# Designing a minibinder for a Paenibacillus peptidase M10 protein

The target is a peptidase M10 metallopeptidase domain-containing protein from Paenibacillus.

Target sequence: MAQKEALKLHLKILEQPRIPINEMVEAMKKVYATADIQVDVVLTEPLLMDLDVGRCVKGETTQEQDKLFSNRNNVKDNELAIYFVRSTIPPYNGCAAHPSGRPGAVVTRVASVWTLGHEIGHVLGLSHVNDLDRLMTGGGTHNITNPPPDLVWPEIETIRQSPYTLPTNP

Starting binder, the first template: MTEEEKLEKKYLKFFKKYKKELEELVKKYPHIEYFFKEFKKLFIKFFPDPNYEIKASHAVKYFFYYYDKENQ

In silico complex, binder last:
């Protein structure tokens, strides 16, 4: 049963990135459509905080991240909060580390057009791959070749089994 | 000194050498995708070792990290 599924995103903007956020959303939509997943931006809103999120480590969050991710007003438990921030330390494009029960990611000012989809791929259970043609490349998403980058069948299967890919109401 | 810190120091030498050119590129290309194409050309010129080509993506993040702090 190949039912179309949806990702529900809430975008919270502390700092505008150097690529318009709508370009990142449209780029993500292109990639995730190949997995029969629609991307719904439920709400976009400013978030007035002055913080750096600190270091990005899988399975750990800094005090700054815990404070940031507490800002989930009107975000359902099965929806994702994406925070657009100034930077991480060291400076990355984004970071998918998040507190337990608060699924989401951070996207920095230096993000590529593919970073949003890449970090959400991590939230949905994907790991880095050694292939610049693929969304989940570990070689830096600014280095992606032959855009749009690919999701492949095992990744699509993983994404569609995530609790955050939700059935759509036809 | 970690490998990350060693790379960062090398990138700082690159930023210093091309400071004026890089600052002009920021003004000319506010969209980072277009900036990165030009940044990479200078980066490869400074680091001609083929192993450095992919590292331009790593370096550009450090460039803006410092640029944004200096120009707040």
């Amino acid at each position: 049963m190949a039912q179309k599924e949806a990702l529900k995103l809430h975008l919270k903007i502390l700092e505008q990135p150097r690529i318009p956020i709508n370009e990142m959303v449209e780029a993500m939509k292109k990639v995730y459509a190949t997995a029969d997943i629609q991307v719904d931006v439920v709400l976009t809103e400013p978030l007035l905080m002055d913080l750096d999120v600190g270091r990005c480590v899988k399975g750990e969050t800094t005090q700054e991240q815990d404070k940031l991710f507490s800002n989930r007003n009107n975000v359902k438990d099965n929806e994702l909060a994406i925070y657009f921030v100034r930077s991480t330390i060291p400076p990355y494009n984004g970071c998918a580390a998040h507190p337990s029960g608060r699924p989401g990611a951070v996207v920095t000012r230096v993000a590529s057009v593919w970073t949003l989809g890449h970090e959400i791929g991590h939230v949905l259970g994907l790991s880095h791959v050694n292939d610049l043609d693929r969304l989940m490349t570990g070689g830096g998403t600014h280095n992606i070749t032959n855009p749009p980058p690919d999701l492949v069948w095992p990744e699509i299967e993983t994404i569609r089994q995530s609790p955050y890919t939700l059935p759509t109401n036809p | 000194m970690t490998e990350e810190e060693k790379l960062e120091k090398k990138y700082l030498k690159f930023f210093k050498k091309y400071k004026k050119e890089l600052e002009e590129l920021v003004k000319k290309y506010p969209h980072i995708e277009y900036f990165f194409k030009e940044f990479k050309k200078l980066f490869i010129k400074f680091f001609p070792d083929p192993n450095y080509e992919i590292k331009a993506s790593h370096a550009v993040k450090y460039f803006f990290y410092y640029y944004d702090k200096e120009n707040q």

All structures and binding outcomes here are computer predictions, not measurements.

## 1. I32Y+V60L

Problem: What follows from I32Y in binder helix 2 together with V60L in helix 3?

Solution: The pair is predicted to weaken binding and is dropped. Binder Ile32 nestles against target Arg18, Ile19, Val110 and His142, whereas binder Val60 makes no lasting contact. Tyrosine may be too bulky for that niche, but the candidate has no reliable pose and neither change is isolated.

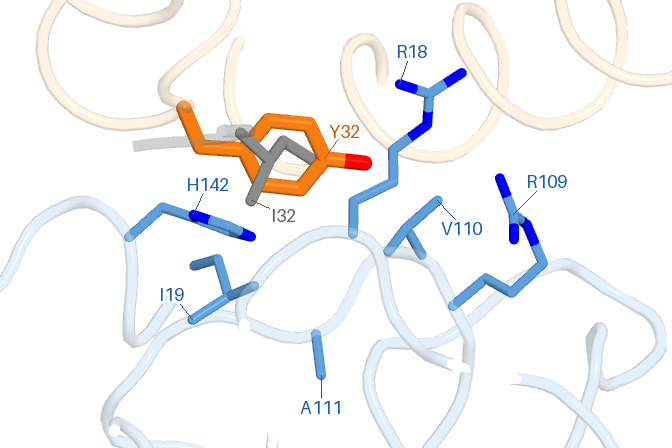
I32Y (old side chain gray, new orange) near target Arg18, Ile19, Val110 and His142 (blue). In every panel, a dashed line is a polar contact in that particular model; the text goes by what most predictions agree on, which may be fewer bonds.

## 2. D68Y

Problem: How does D68Y, in helix 3, affect the design?

Solution: It is predicted to be severely damaging, so the template stands. Binder Asp68 forms salt bridges with target Arg18 and Arg109. Neutral tyrosine cannot balance their positive charges, which may be why no dependable pose emerges.

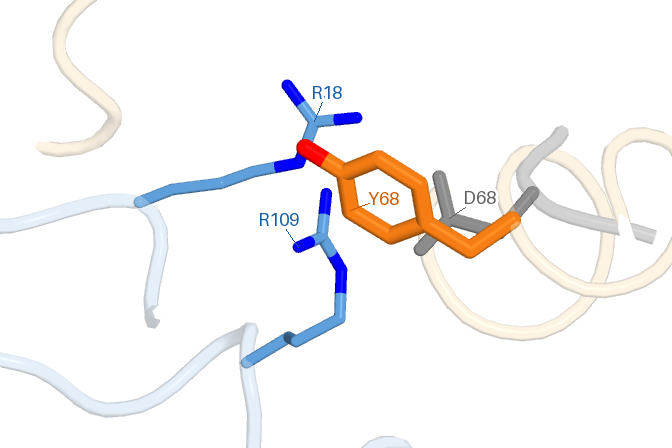
D68Y, overlaid on the template's pose, with target Arg18 and Arg109.

## 3. Y62F

Problem: What happens when Y62F removes a hydroxyl from helix 3?

Solution: Predicted binding weakens sharply, and tyrosine stays. Binder Tyr62 rests on target Pro91, while the candidate's placement is uncertain. Phenylalanine should pack similarly, so this contact does not explain the loss.

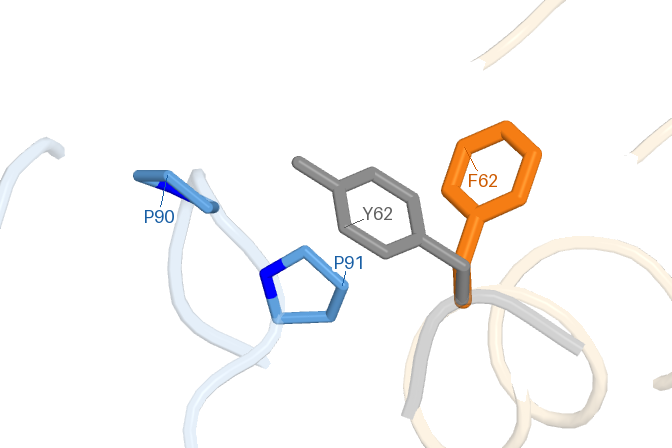
Y62F beside target Pro90 and Pro91.

## 4. E4M+Y62L

Problem: How does E4M, in helix 1, fare alongside Y62L?

Solution: The pair is predicted to be very damaging and is discarded. Binder Glu4 only grazes target Pro90, so losing the ring that lies on target Pro91 seems the likelier cause. No trustworthy pose shows what the new side chains do.

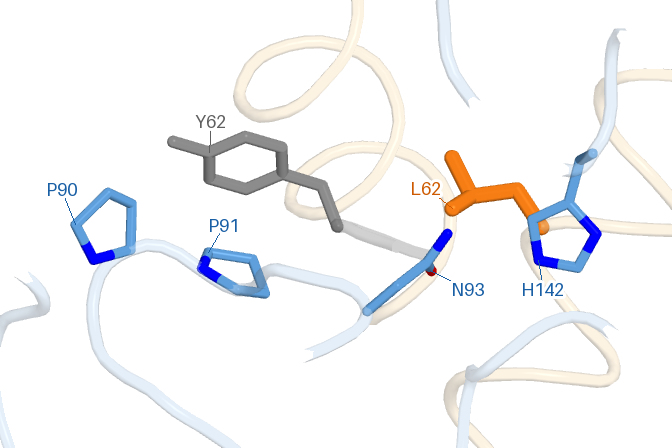
Y62L, overlaid on the template's pose, near target Pro90 and Pro91.

## 5. Y62L

Problem: What does Y62L do alone?

Solution: It is predicted to weaken binding greatly, leaving the template unchanged. The pose is again unresolved, so E4M is not needed for such a loss. Neither leucine nor phenylalanine stands in for binder Tyr62 against target Pro91, suggesting that hydrophobicity alone is insufficient.

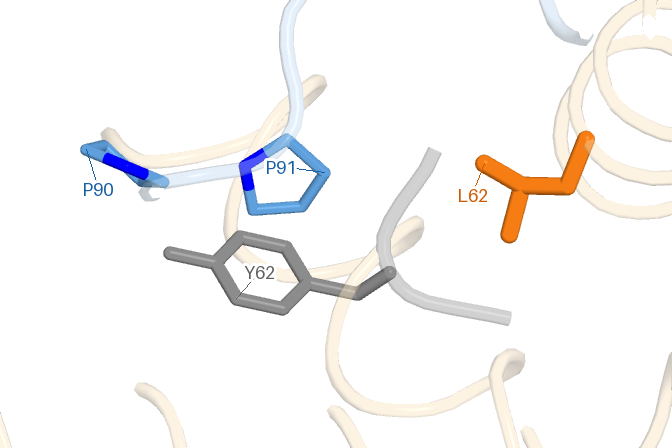
Y62L on the template's pose, with target Pro90 and Pro91.

## 6. Y65D+Y67F

Problem: What results from Y65D+Y67F, both in helix 3?

Solution: Binding is predicted to weaken greatly, and neither change is kept. Binder Tyr65 covers target Ser87, Ile89 and Pro91, while binder Tyr67 merely brushes target Arg18. Aspartate probably suits the largely nonpolar patch poorly, though the changes are not separated and the new pose is unreliable.

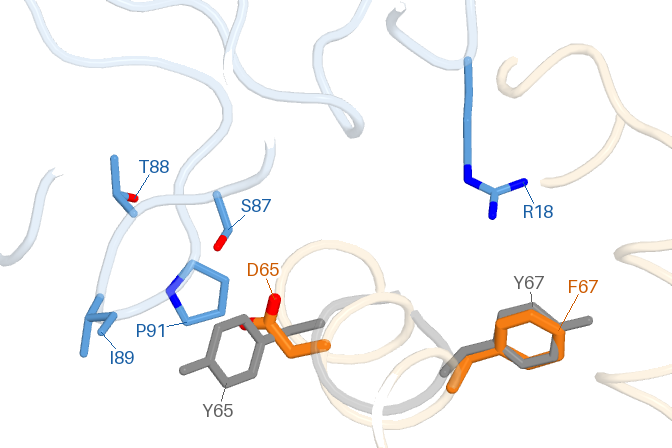
Y65D+Y67F, overlaid on the template's pose, with target Arg18, Ser87, Ile89 and Pro91.

## 7. D68W

Problem: How does the design respond to D68W?

Solution: This change is predicted to be highly damaging and is rejected. The candidate cannot be placed with confidence. Like tyrosine, tryptophan adds bulk and removes the charge that pairs with target Arg18 and Arg109, a plausible shared cause.

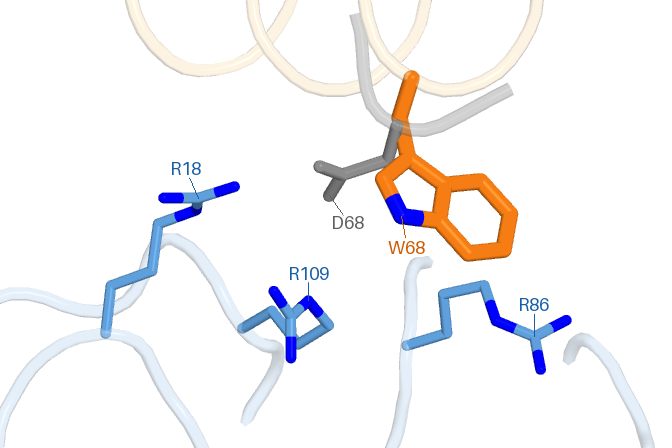
D68W on the template's pose, near target Arg18, Arg86 and Arg109.

## 8. S57D

Problem: What is the effect of S57D in helix 3?

Solution: It is predicted to strengthen binding, and this candidate becomes the template. Binder Ser57 hardly reaches target Gly140, His142 and Asn143. Aspartate packs against target Gly140 and His142 and hydrogen-bonds to target Asn93 and the backbone of Thr141 and His142. Its carboxylate reaches farther and readily accepts hydrogen bonds, probably anchoring this loop. Binder Lys40 and Lys61 also gain hydrogen bonds, to target Asn143 and Asn93 respectively.

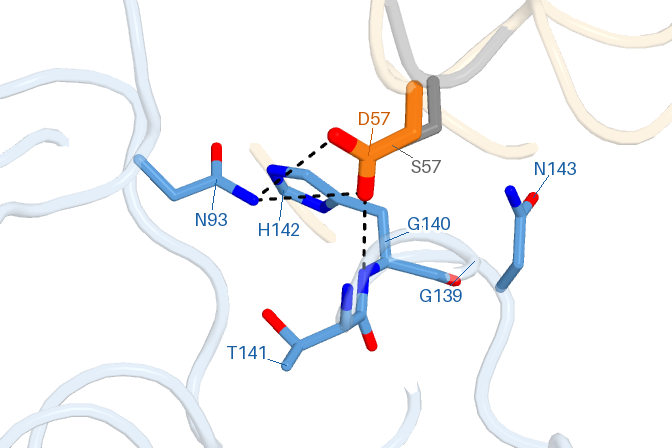
S57D with target Asn93 and Gly139 through Asn143.

## 9. E53A+Y65F

Problem: What does E53A+Y65F, in helix 3, do?

Solution: The pair is predicted to be advantageous, and both changes enter the template. Before and after, binder position 53 skims target Asn143 and binder position 65 lies on target Pro91. Phenylalanine preserves a ring against proline, but the contacts neither explain the gain nor assign it to one change.

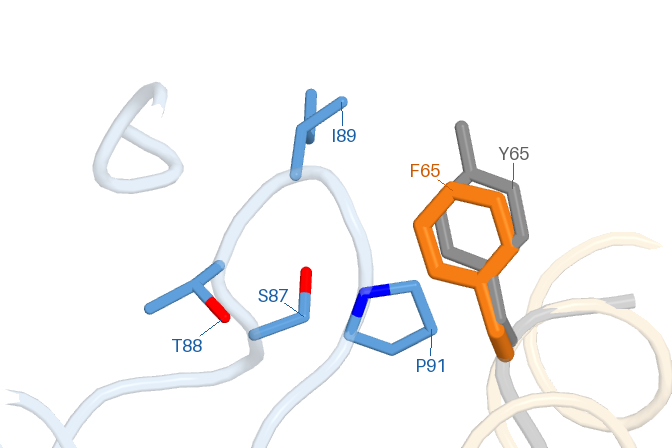
Y65F near target Ser87, Thr88, Ile89 and Pro91.

## 10. I32A

Problem: What happens when I32A shortens a side chain in helix 2?

Solution: Predicted binding weakens greatly, so isoleucine stays. Alanine keeps the backbone hydrogen bond with target Arg18 and still touches Arg18 and Ile19, but no longer reaches target Val110 or His142. Filling this niche with a nonpolar side chain appears important.

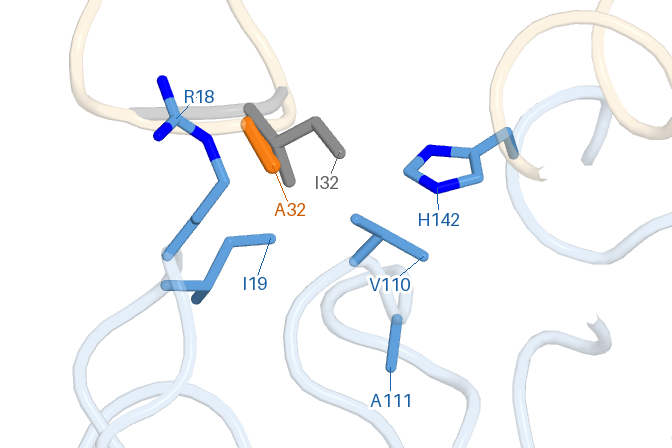
I32A among target Arg18, Ile19, Val110 and His142.

## 11. V26A

Problem: How does V26A, in helix 1, fare?

Solution: It is predicted to be tolerated, with no clear gain, and is not adopted. Neither side chain contacts the target consistently. The backbone hydrogen bond between binder Ile32 and target Arg18 disappears, suggesting that it matters less than the isoleucine's packing.

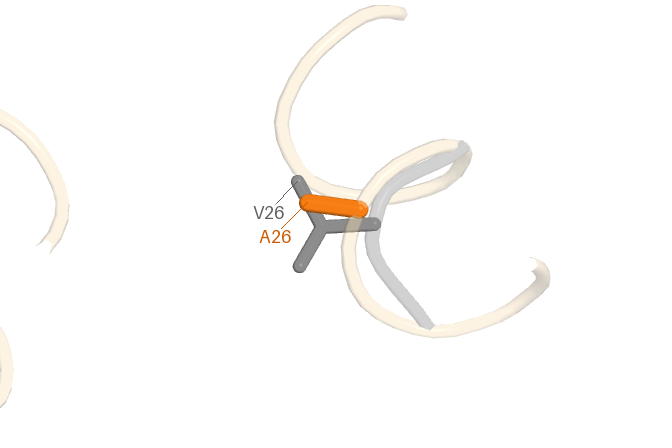
V26A, with no target residue close enough to draw.

## 12. I32Y+K61Y

Problem: What follows from I32Y+K61Y, spanning helices 2 and 3?

Solution: The combination is predicted to be severely damaging and is set aside. In the template, binder Lys61 lies against target Pro91, Tyr92, Asn93 and Val110, and binder Ile32 also touches that valine. The added rings may crowd this area, but the pose is uncertain and neither can be singled out.

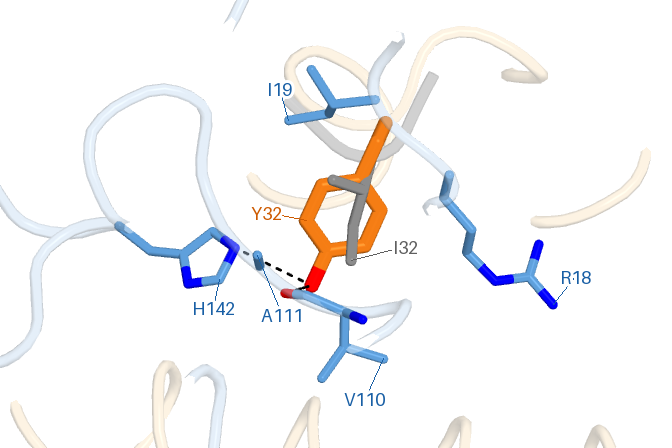
I32Y beside target Arg18, Ile19, Val110 and His142.

## 13. I32W+F64W

Problem: How does I32W fare with F64W in helix 3?

Solution: Together they are predicted to weaken binding sharply, so the template holds. Binder Ile32 and Phe64 both press on target Arg18 and Val110. Tryptophans could overfill this shared surface, although no reliable pose confirms it.

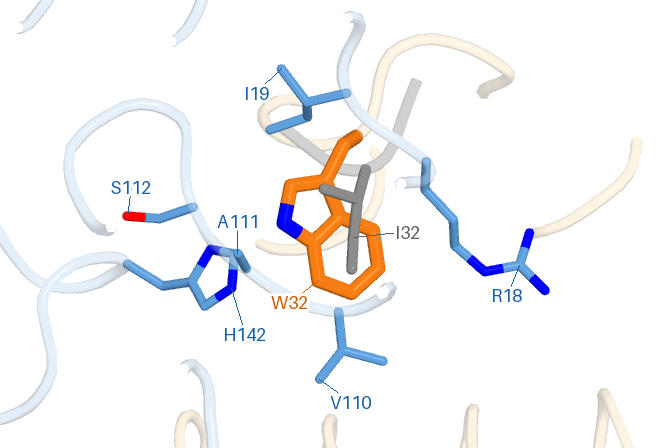
I32W near target Arg18, Ile19, Val110 and His142.

## 14. I54L

Problem: What does the isomer swap I54L do in helix 3?

Solution: It is predicted to weaken binding and is not kept. The backbone hydrogen bond to target Asn143 survives, but packing moves from target Gly139 to Leu132 and Asn143. Binder Asp57 also loses its hydrogen bonds to target Asn93 and Thr141, so the altered branching may disturb that nearby anchor.

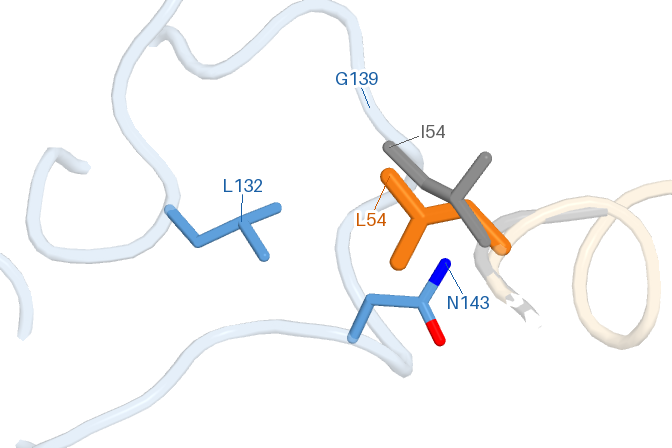
I54L with target Leu132, Gly139 and Asn143.

## 15. D57V+F65A

Problem: What results from D57V+F65A in helix 3?

Solution: The pair is predicted to be highly damaging and is dropped. Valine cannot reproduce the side-chain hydrogen bonds of binder Asp57, and alanine offers target Pro91 no ring. Either loss could contribute, and the candidate has no convincing pose.

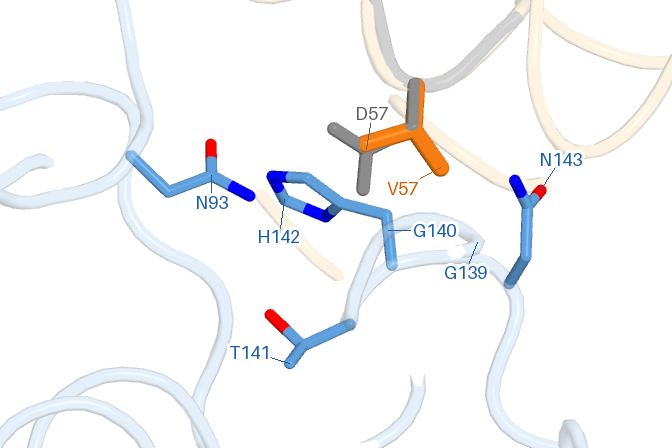
D57V, overlaid on the template's pose, with target Asn93 and Gly139 through Asn143.

## 16. H58N

Problem: How does H58N, in helix 3, affect the design?

Solution: It is predicted to be tolerated, leaving binding about level, and the template keeps histidine. Neither residue steadily engages the target here, which fits the neutral result.

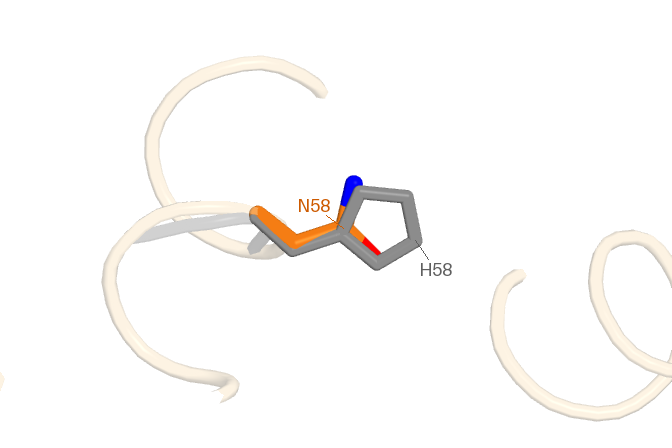
H58N, with no target residue near enough to show.

## 17. K40L+D68Q

Problem: What happens with K40L in helix 2 plus D68Q in helix 3?

Solution: Binding is predicted to weaken greatly, and both changes are discarded. Leucine cannot make binder Lys40's hydrogen bond to target Asn143, and glutamine cannot form salt bridges with target Arg18 and Arg109. This fits a need for negative charge at binder position 68, but the pose is unresolved and K40L may contribute.

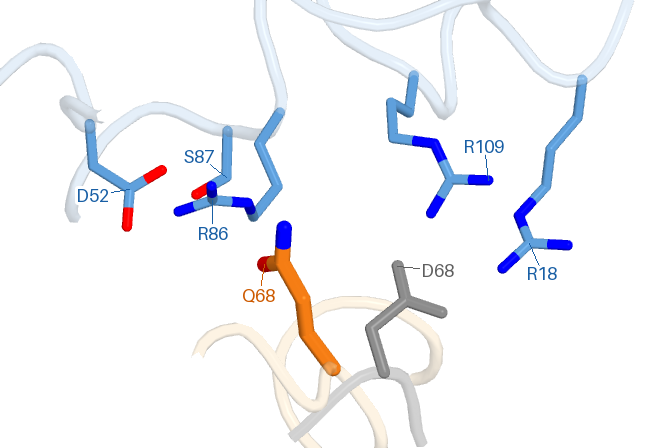
D68Q on the template's pose, near target Arg18, Arg86 and Arg109.

## 18. K61A

Problem: What is the effect of K61A in helix 3?

Solution: It is predicted to strengthen binding and is carried forward. Alanine retains contact with target Pro91 and Tyr92 while giving up Asn93 and Val110. Binder Phe65 gains packing against target Ile89, and binder Ile54 loses contact with target Gly139. Removing a long, charged side chain may let the helix settle more comfortably.

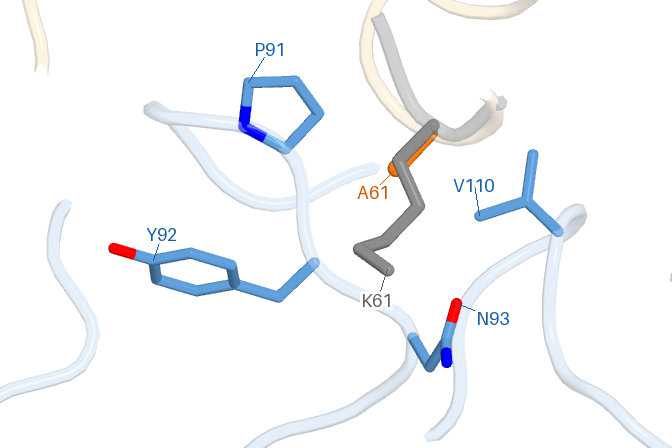
K61A with target Pro91, Tyr92, Asn93 and Val110.

## The resulting design

The best design overall carries E53A+S57D+K61A+Y65F. It is predicted to bind far better than the starting binder, with a confidently modelled interface.

Final sequence: MTEEEKLEKKYLKFFKKYKKELEELVKKYPHIEYFFKEFKKLFIKFFPDPNYAIKADHAVAYFFFYYDKENQ

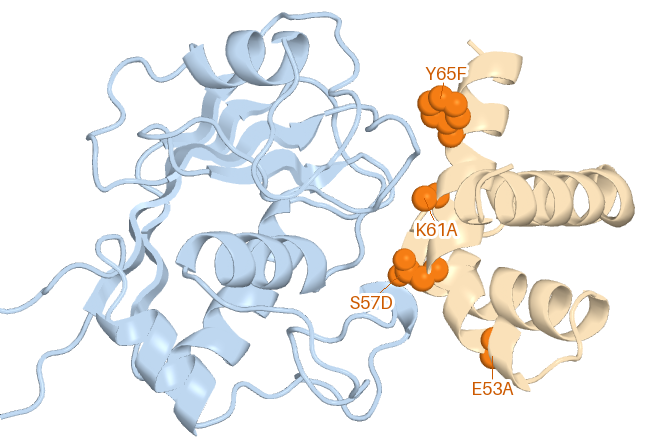
The final complex, with the target pale blue, the binder pale orange and side chains that differ from the start as orange spheres.

## What this target wants

The predictions favor two acidic anchors on the binder: Asp57, hydrogen-bonded to target Asn93 and the Thr141 and His142 backbone, and Asp68, paired with target Arg18 and Arg109.

For packing, they favor a medium-sized nonpolar residue, isoleucine, at binder position 32, reaching target Val110 and His142. Around target Pro91, they prefer a small alanine at binder position 61, tyrosine specifically at 62 and probably an aromatic ring at 65. Isoleucine is preferred to leucine at binder position 54. Binder Lys40 and Phe64 also make contacts, but neither is tested alone.

The predictions argue against neutralizing binder Asp68, replacing Tyr62 with a purely nonpolar residue or shrinking Ile32. Large rings at binder position 32 also look unfavorable, although that evidence comes only from paired changes.